A tyrosine on one of the target's helices sits among glutamate, aspartate, tryptophan and aliphatic side chains, which together with neighbouring loops form the site considered here. The target is a DUF2493 domain-containing protein from Streptomyces, and the binder is a nanobody. Every structure and binding outcome below is computed rather than measured.

Target sequence: MRVMVTGSRKWADEAAVYDALWTVHQEHGPFELVHGDCSTGADALAHLWWSIVGQKLGCTEQRWPAAWEAHGKAAGPMRNRRMVEAGADLVLAFPLPEGSGTQMTMELARAAGIKVREVKHG

Starting nanobody: QVQLVESGGGMVQPGGSLRLSCAASGFTLRNQVMHWVRRAPGKGPEWVSTIIVRRGVTSYADSVEGRFTISRDNAKNTLYLQMNSLKPEDTALYYCAKFAITETGVQFQYWGQGTQVTVSS

Predicted starting complex, target first:
């Protein structure tokens, strides 16, 4: 099973990310965690969850860093589109009201027929 | 105010045991992910253990796995670290902590002064 995390780079609620990932493990067993490898926000927290907890639960990780040096500001959106095009069984989304990148990824996922589970920010 | 108070440290011989406590106030541990972190003399912070408090899911650094146990008592809003089979290399100042998001990434956030553990023969 492939589970994609997308979310704001300003997402700070560690417990929300960990709870969402734990819930998927309870529902489906070991899965492949896929994310954009941002150094902050939902991606960073998902990576930390995998490093600390998920790996011991049999989960694997696939990181998709953006090619910022090659594409500048377009690198993030391009990477997100490629992640969605590679497919996933579920998207866990961690949006904040002021951001648009996560919403665009959610829309791309829904258009591709991928289930999206949106986590409410606190 | 959010506050964490660590206690239970002390001097102990190799092979001994200690139980550390972390009393939280100003917030409820039940909805948190909490960590034990230690800082040995002259060294940077080292992650020791994590608990997803609501679920009771735990994880440990390889250096302490099998010897240390993280737990909590939600009624007392308190986190614990049971340390068995202590070694000289476990000597450090121990903190309970949360992660914090900074401009350079995720770092540990400390709210208490820590509790000293000294393991010596």
């Amino acid at each position: 099973m492939r589970v994609m995390v997308t979310g704001s780079r300003k997402w700070a609620d560690e417990a929300a990310v960990y709870d969402a990932l734990w819930t998927v493990h309870q529902e489906h067993g070991p899965f492949e965690l896929v994310h954009g490898d941002c150094s902050t926000g939902a991606d960073a927290l998902a990576h930390l969850w995998w490093s600390i907890v998920g790996q011991k639960l049999g989960c694997t990780e696939q990181r998709w860093p953006a090619a910022w040096e090659a594409h500048g500001k377009a690198a993030g959106p391009m990477r997100n589109r490629r992640m969605v095009e590679a497919g996933a069984d579920l998207v866990l989304a961690f949006p904040l009201p002021e951001g648009s990148g996560t919403q665009m990824t959610m829309e791309l996922a829904r258009a591709a027929g991928i289930k999206v589970r949106e986590v409410k920010h606190g | 105010q959010v506050q964490l108070v660590e206690s239970g440290g002390g001097m102990v011989q190799p092979g001994g045991s200690l139980r550390l406590s972390c009393a939280a106030s100003g917030f409820t541990l039940r909805n948190q992910v909490m960590h034990w972190v230690r800082r040995a003399p002259g060294k940077g912070p080292e992650w020791v253990s994590t608990i997803i408090v609501r679920r009771g899911v735990t994880s440990y650094a390889d250096s302490v796995e099998g010897r240390f146990t993280i737990s909590r008592d939600n009624a007392k809003n308190t986190l614990y670290l049971q340390m068995n089979s202590l070694k000289p290399e476990d000597t450090a100042l121990y903190y309970c902590a949360k992660f914090a998001i900074t401009e350079t990434g995720v770092q540990f956030q400390y709210w208490g002064q820590g509790t000293q553990v000294t393991v010596s023969s």

Numbering is sequential along each chain and follows no antibody scheme. In the starting model, CDR1 meets target Glu14, Ala15 and Tyr18, CDR2 spans the helical faces bearing target Trp22 and Ile52, and CDR3 reaches target Thr40, Leu45 and Leu48. Each mutant is made from the current lead, initially this design, and compared with it. All mutations are in the binder.

Mutant V33N behaves in the prediction as a severely compromised binder. Val33 of CDR1 packs against target Glu14, Ala15 and Tyr18, whereas the asparagine mutant cannot be placed reliably. A polar amide is probably a poor substitute for valine's methyl groups beside the tyrosine ring.

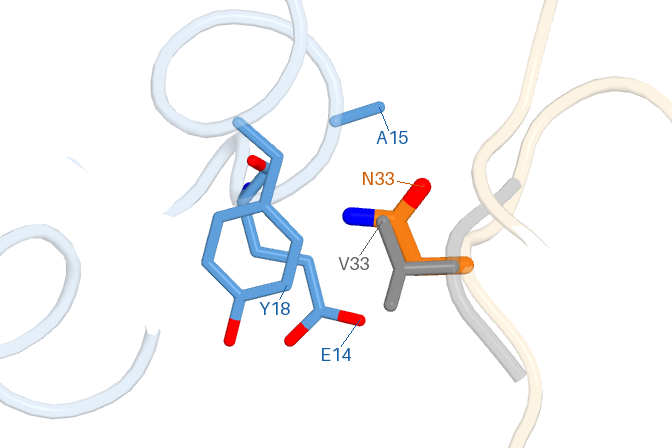
V33N with target Glu14, Ala15 and Tyr18, showing the old side chain in gray, the new one in orange and target residues in blue. The close-ups each come from a single predicted structure, whose polar contacts are dashed; only those that persist from model to model count as bonds in the text.

Modelling R55G against the target places it below the current lead. Arg55 of CDR2 forms a salt bridge with target Asp19, lies against Trp22 and hydrogen-bonds to Thr23. Glycine has no side chain to do any of this, which may be why its complex is uncertain.

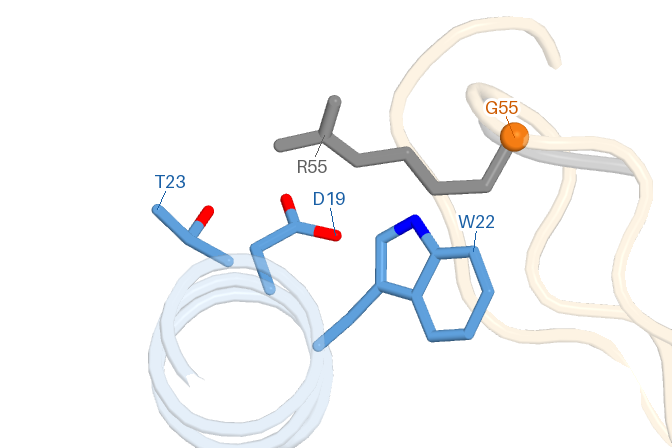
R55G with target Asp19, Trp22 and Thr23.

For I101Y, the model expects binding to fall. Ile101 of CDR3 rests on target Thr40 and Leu45. Tyrosine keeps Leu45, gives up Thr40, and reaches Leu48 and Glu14, hydrogen-bonding to the latter. Binder Phe99 meanwhile loses its packing on target Glu14 and Ile52, suggesting that the two rings compete for space.

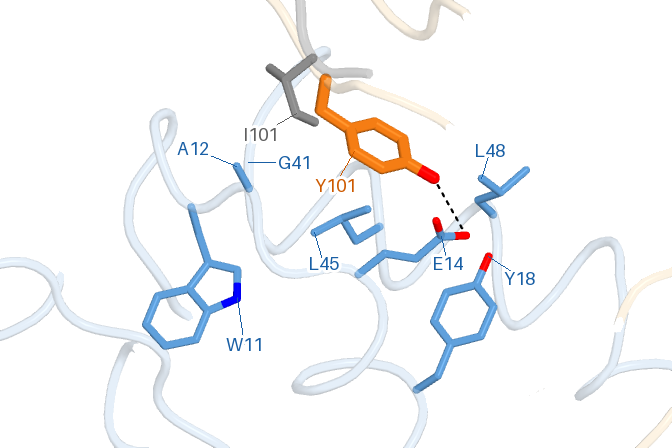
I101Y with target residues including Glu14, Leu45 and Leu48.

Mutant I52G is predicted to be a much poorer binder. Binder Ile52, in CDR2, leans on target Tyr18, and with glycine no dependable binding mode emerges. Removing the side chain likely uncovers the ring and may also loosen CDR2.

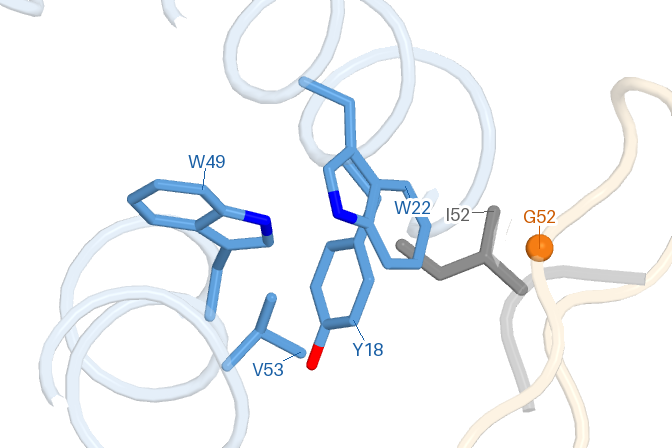
I52G with target Tyr18, Trp22, Trp49 and Val53.

Computation places I52V below the current lead. Valine retains a branched, nonpolar side chain, yet the mutant's position on the target is uncertain. The penalty is smaller than for glycine, consistent with a need for enough length to reach target Tyr18.

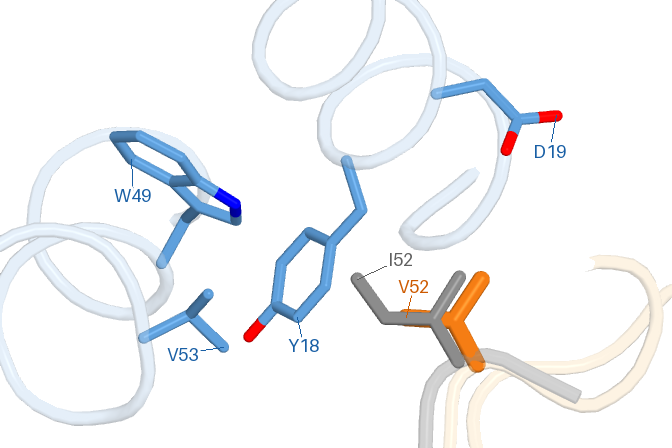
I52V with target Tyr18, Asp19, Trp49 and Val53.

For V33F, binding is expected to fall sharply. The valine's fit against target Glu14, Ala15 and Tyr18 gives way to a poorly defined complex. Hydrophobicity alone seems insufficient, and the phenyl ring is probably too large.

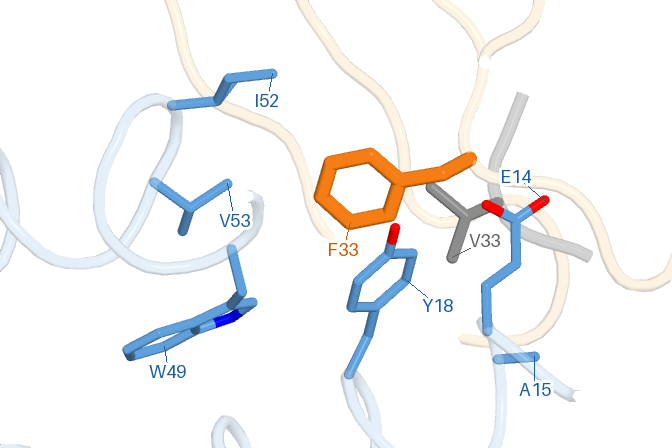
V33F with target residues including Glu14, Ala15 and Tyr18.

Mutant V33K is modelled as a far weaker binder. Lysine could in principle pair with target Glu14, which the valine touches, but no credible arrangement is found. A long, charged side chain presumably suits this close packing badly.

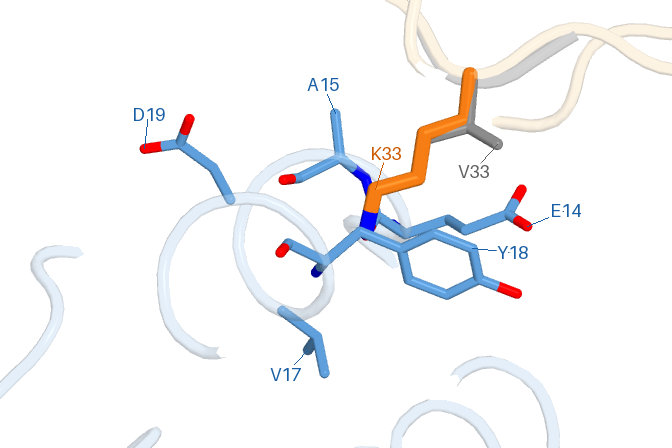
V33K laid onto the current lead's pose, with target Glu14, Ala15, Val17, Tyr18 and Asp19.

The prediction for V33L+T102I puts it far below the current lead. Binder Val33 sits against target Glu14, Ala15 and Tyr18, while Thr102 of CDR3 only grazes target Thr40; the mutant has no trustworthy placement. Neither mutation is tested alone, although the other substitutions at position 33 cast suspicion on leucine.

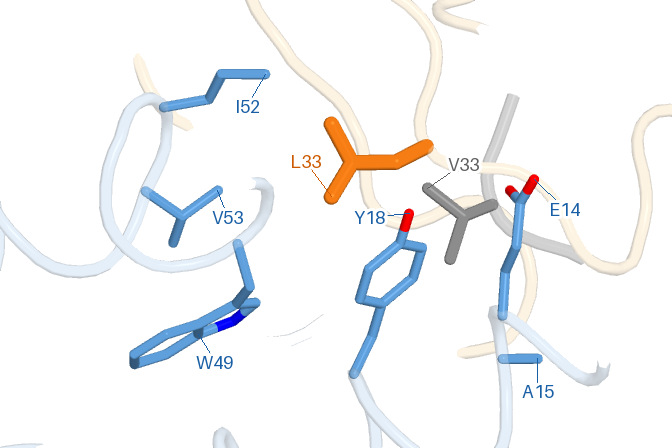
V33L with target residues including Glu14, Ala15 and Tyr18.

For T104E, the model expects binding to rise. Neither threonine nor glutamate at this CDR3 position touches the target consistently, and binder Phe99 loses its packing on target Ile52. The contacts therefore do not explain the gain. T104E is carried forward in the current lead.

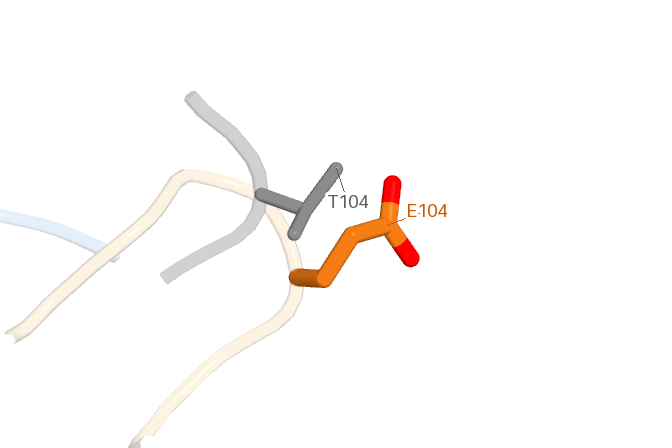
T104E, with no target residue near enough to be drawn.

Mutant I101K behaves computationally as a compromised binder. In the current lead, binder Ile101 covers target Thr40, Ala44 and Leu45, whereas lysine lies against target Lys10 and Ala12. Leaving a largely nonpolar patch and approaching a like charge may both be costly.

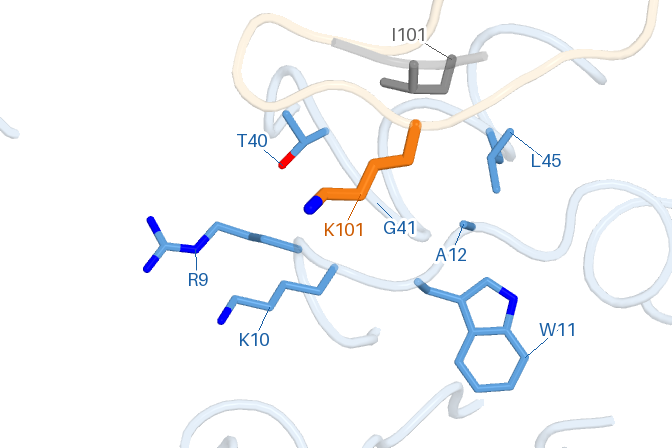
I101K with target residues including Lys10, Ala12, Thr40 and Leu45.

Modelling R55Y against the target places it far above the current lead. Tyrosine keeps the arginine's packing against target Asp19 and Trp22 but gives up the salt bridge to Asp19. Taken with R55G, this suggests that covering the surface matters more than charge, and that a rigid ring suits the tryptophan better than a flexible chain. R55Y joins T104E in the current lead.

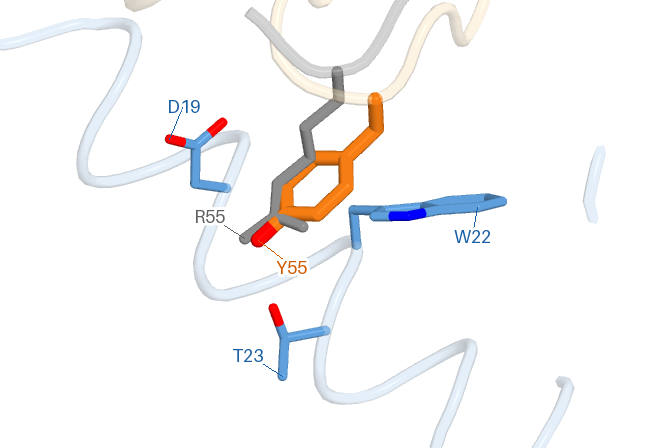
R55Y with target Asp19, Trp22 and Thr23.

For F99V+G105Y, binding is expected to rise. In CDR3, Phe99 by now only brushes target Glu14, Leu48 and Ile52, whereas valine settles against Glu14 and Leu48. Gly105 has no consistent partner, but in the mutant the backbones of binder Tyr105 and Thr102 hydrogen-bond to target Thr40. Binder Ile101 moves from target Ala44, Leu45 and Leu48 to Lys10 and Ala12. CDR3 appears to reseat along the target's loops, though neither mutation can be credited separately. Both enter the current lead.

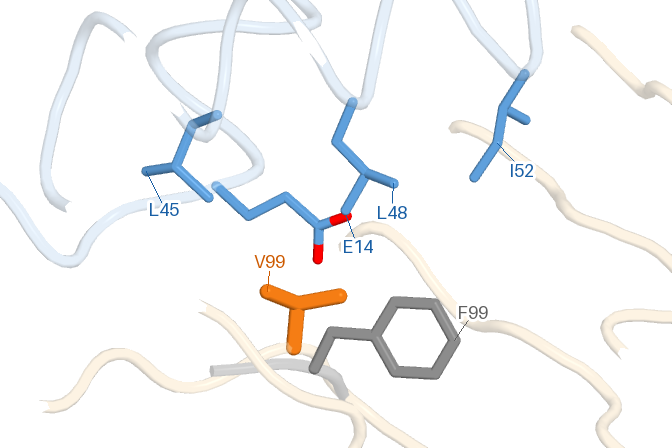
F99V with target Glu14, Leu45, Leu48 and Ile52.

Mutant S59T is predicted to bind about as well as the current lead. Either residue at this CDR2 position touches target Ile52 and hydrogen-bonds to its backbone. Threonine also reaches target Val53 and Lys56, without evident benefit, and serine is retained.

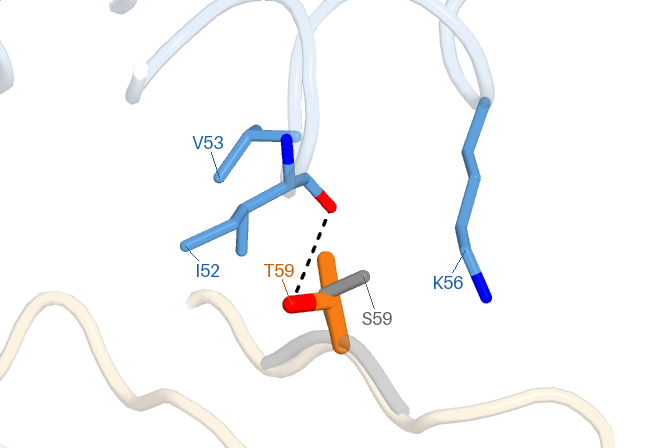
S59T with target Ile52, Val53 and Lys56.

Computation places V99N+I101T far below the current lead. Binder position 99 trades packing on target Glu14 and Leu48 for a backbone hydrogen bond to Glu14, and position 101 lets go of target Lys10 and Ala12. Backbone hydrogen bonds from binder Thr102 and Tyr105 to target Thr40 vanish, as does that from binder Glu103 to target Arg9. A new salt bridge between binder Arg54 and target Asp19 does not compensate. Together, the polar replacements seem to unseat CDR3.

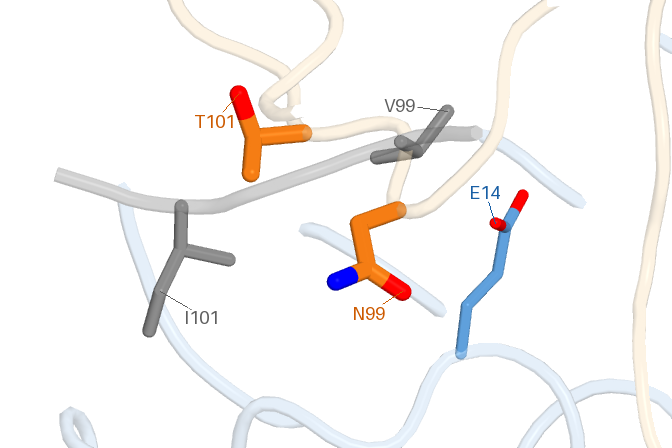
V99N+I101T with target Glu14, the old binder being laid onto the new pose.

For I52H+E104N, the model expects binding to hold roughly steady. Binder His52 keeps the contact with target Tyr18, adds Trp22 and hydrogen-bonds to Asp19, which also gains a salt bridge from binder Arg54. Binder Asn104 preserves the backbone hydrogen bond that Glu104 now makes to target Ser39. The mutations may each be neutral or may offset one another, and neither is carried forward.

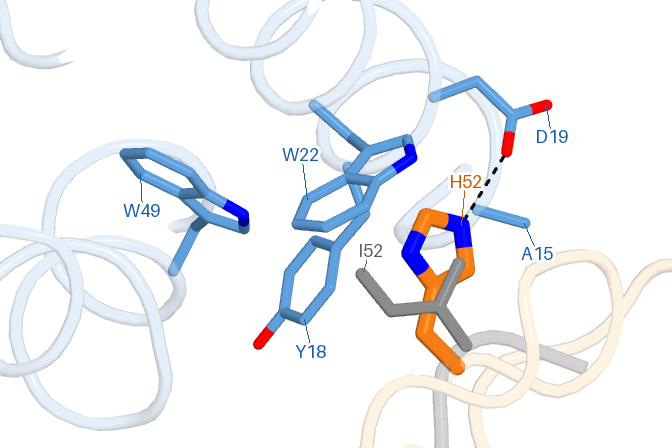
I52H with target Ala15, Tyr18, Asp19, Trp22 and Trp49.

The best design overall is R55Y+F99V+T104E+G105Y, which has a confidently modelled interface and is predicted to bind far better than the starting nanobody.

Final sequence: QVQLVESGGGMVQPGGSLRLSCAASGFTLRNQVMHWVRRAPGKGPEWVSTIIVRYGVTSYADSVEGRFTISRDNAKNTLYLQMNSLKPEDTALYYCAKVAITEEYVQFQYWGQGTQVTVSS

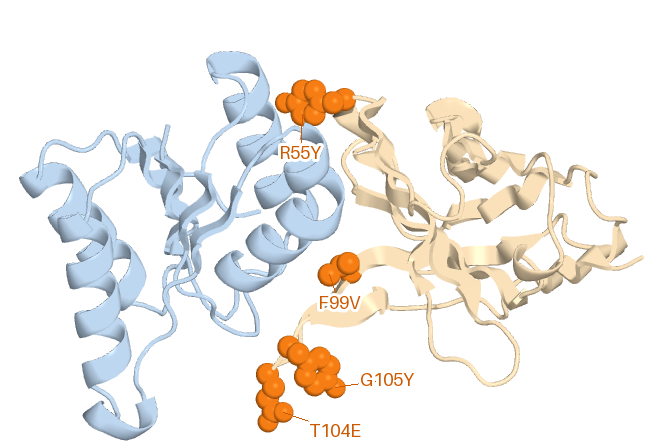
The final complex, with the target in pale blue, the binder in pale orange and side chains that differ from the start as orange spheres.

The predictions favor closely fitted packing around target Tyr18. This means valine at binder position 33, where polar or larger replacements are best avoided, and a side chain with isoleucine's reach at binder position 52, where histidine is tolerated alongside E104N. Against target Asp19 and Trp22, they favor tyrosine at position 55 over arginine or glycine. Supporting contacts, untested by mutation, join binder His35 to target Glu14, binder Val57 to target Trp22, binder Trp47 and Thr50 to target Ile52, and binder Tyr60 and Glu65 to target Lys56.

In CDR3, the predictions favor aliphatic Val99 and Ile101 together with Glu104 and Tyr105, in a loop whose backbone hydrogen-bonds to target Arg9, Ser39 and Thr40. They disfavor tyrosine or lysine at position 101, at least beside Phe99, and polar residues at 99 and 101 together. Overall, this target appears to reward side chains of matching size and a well-seated CDR3 more than added salt bridges.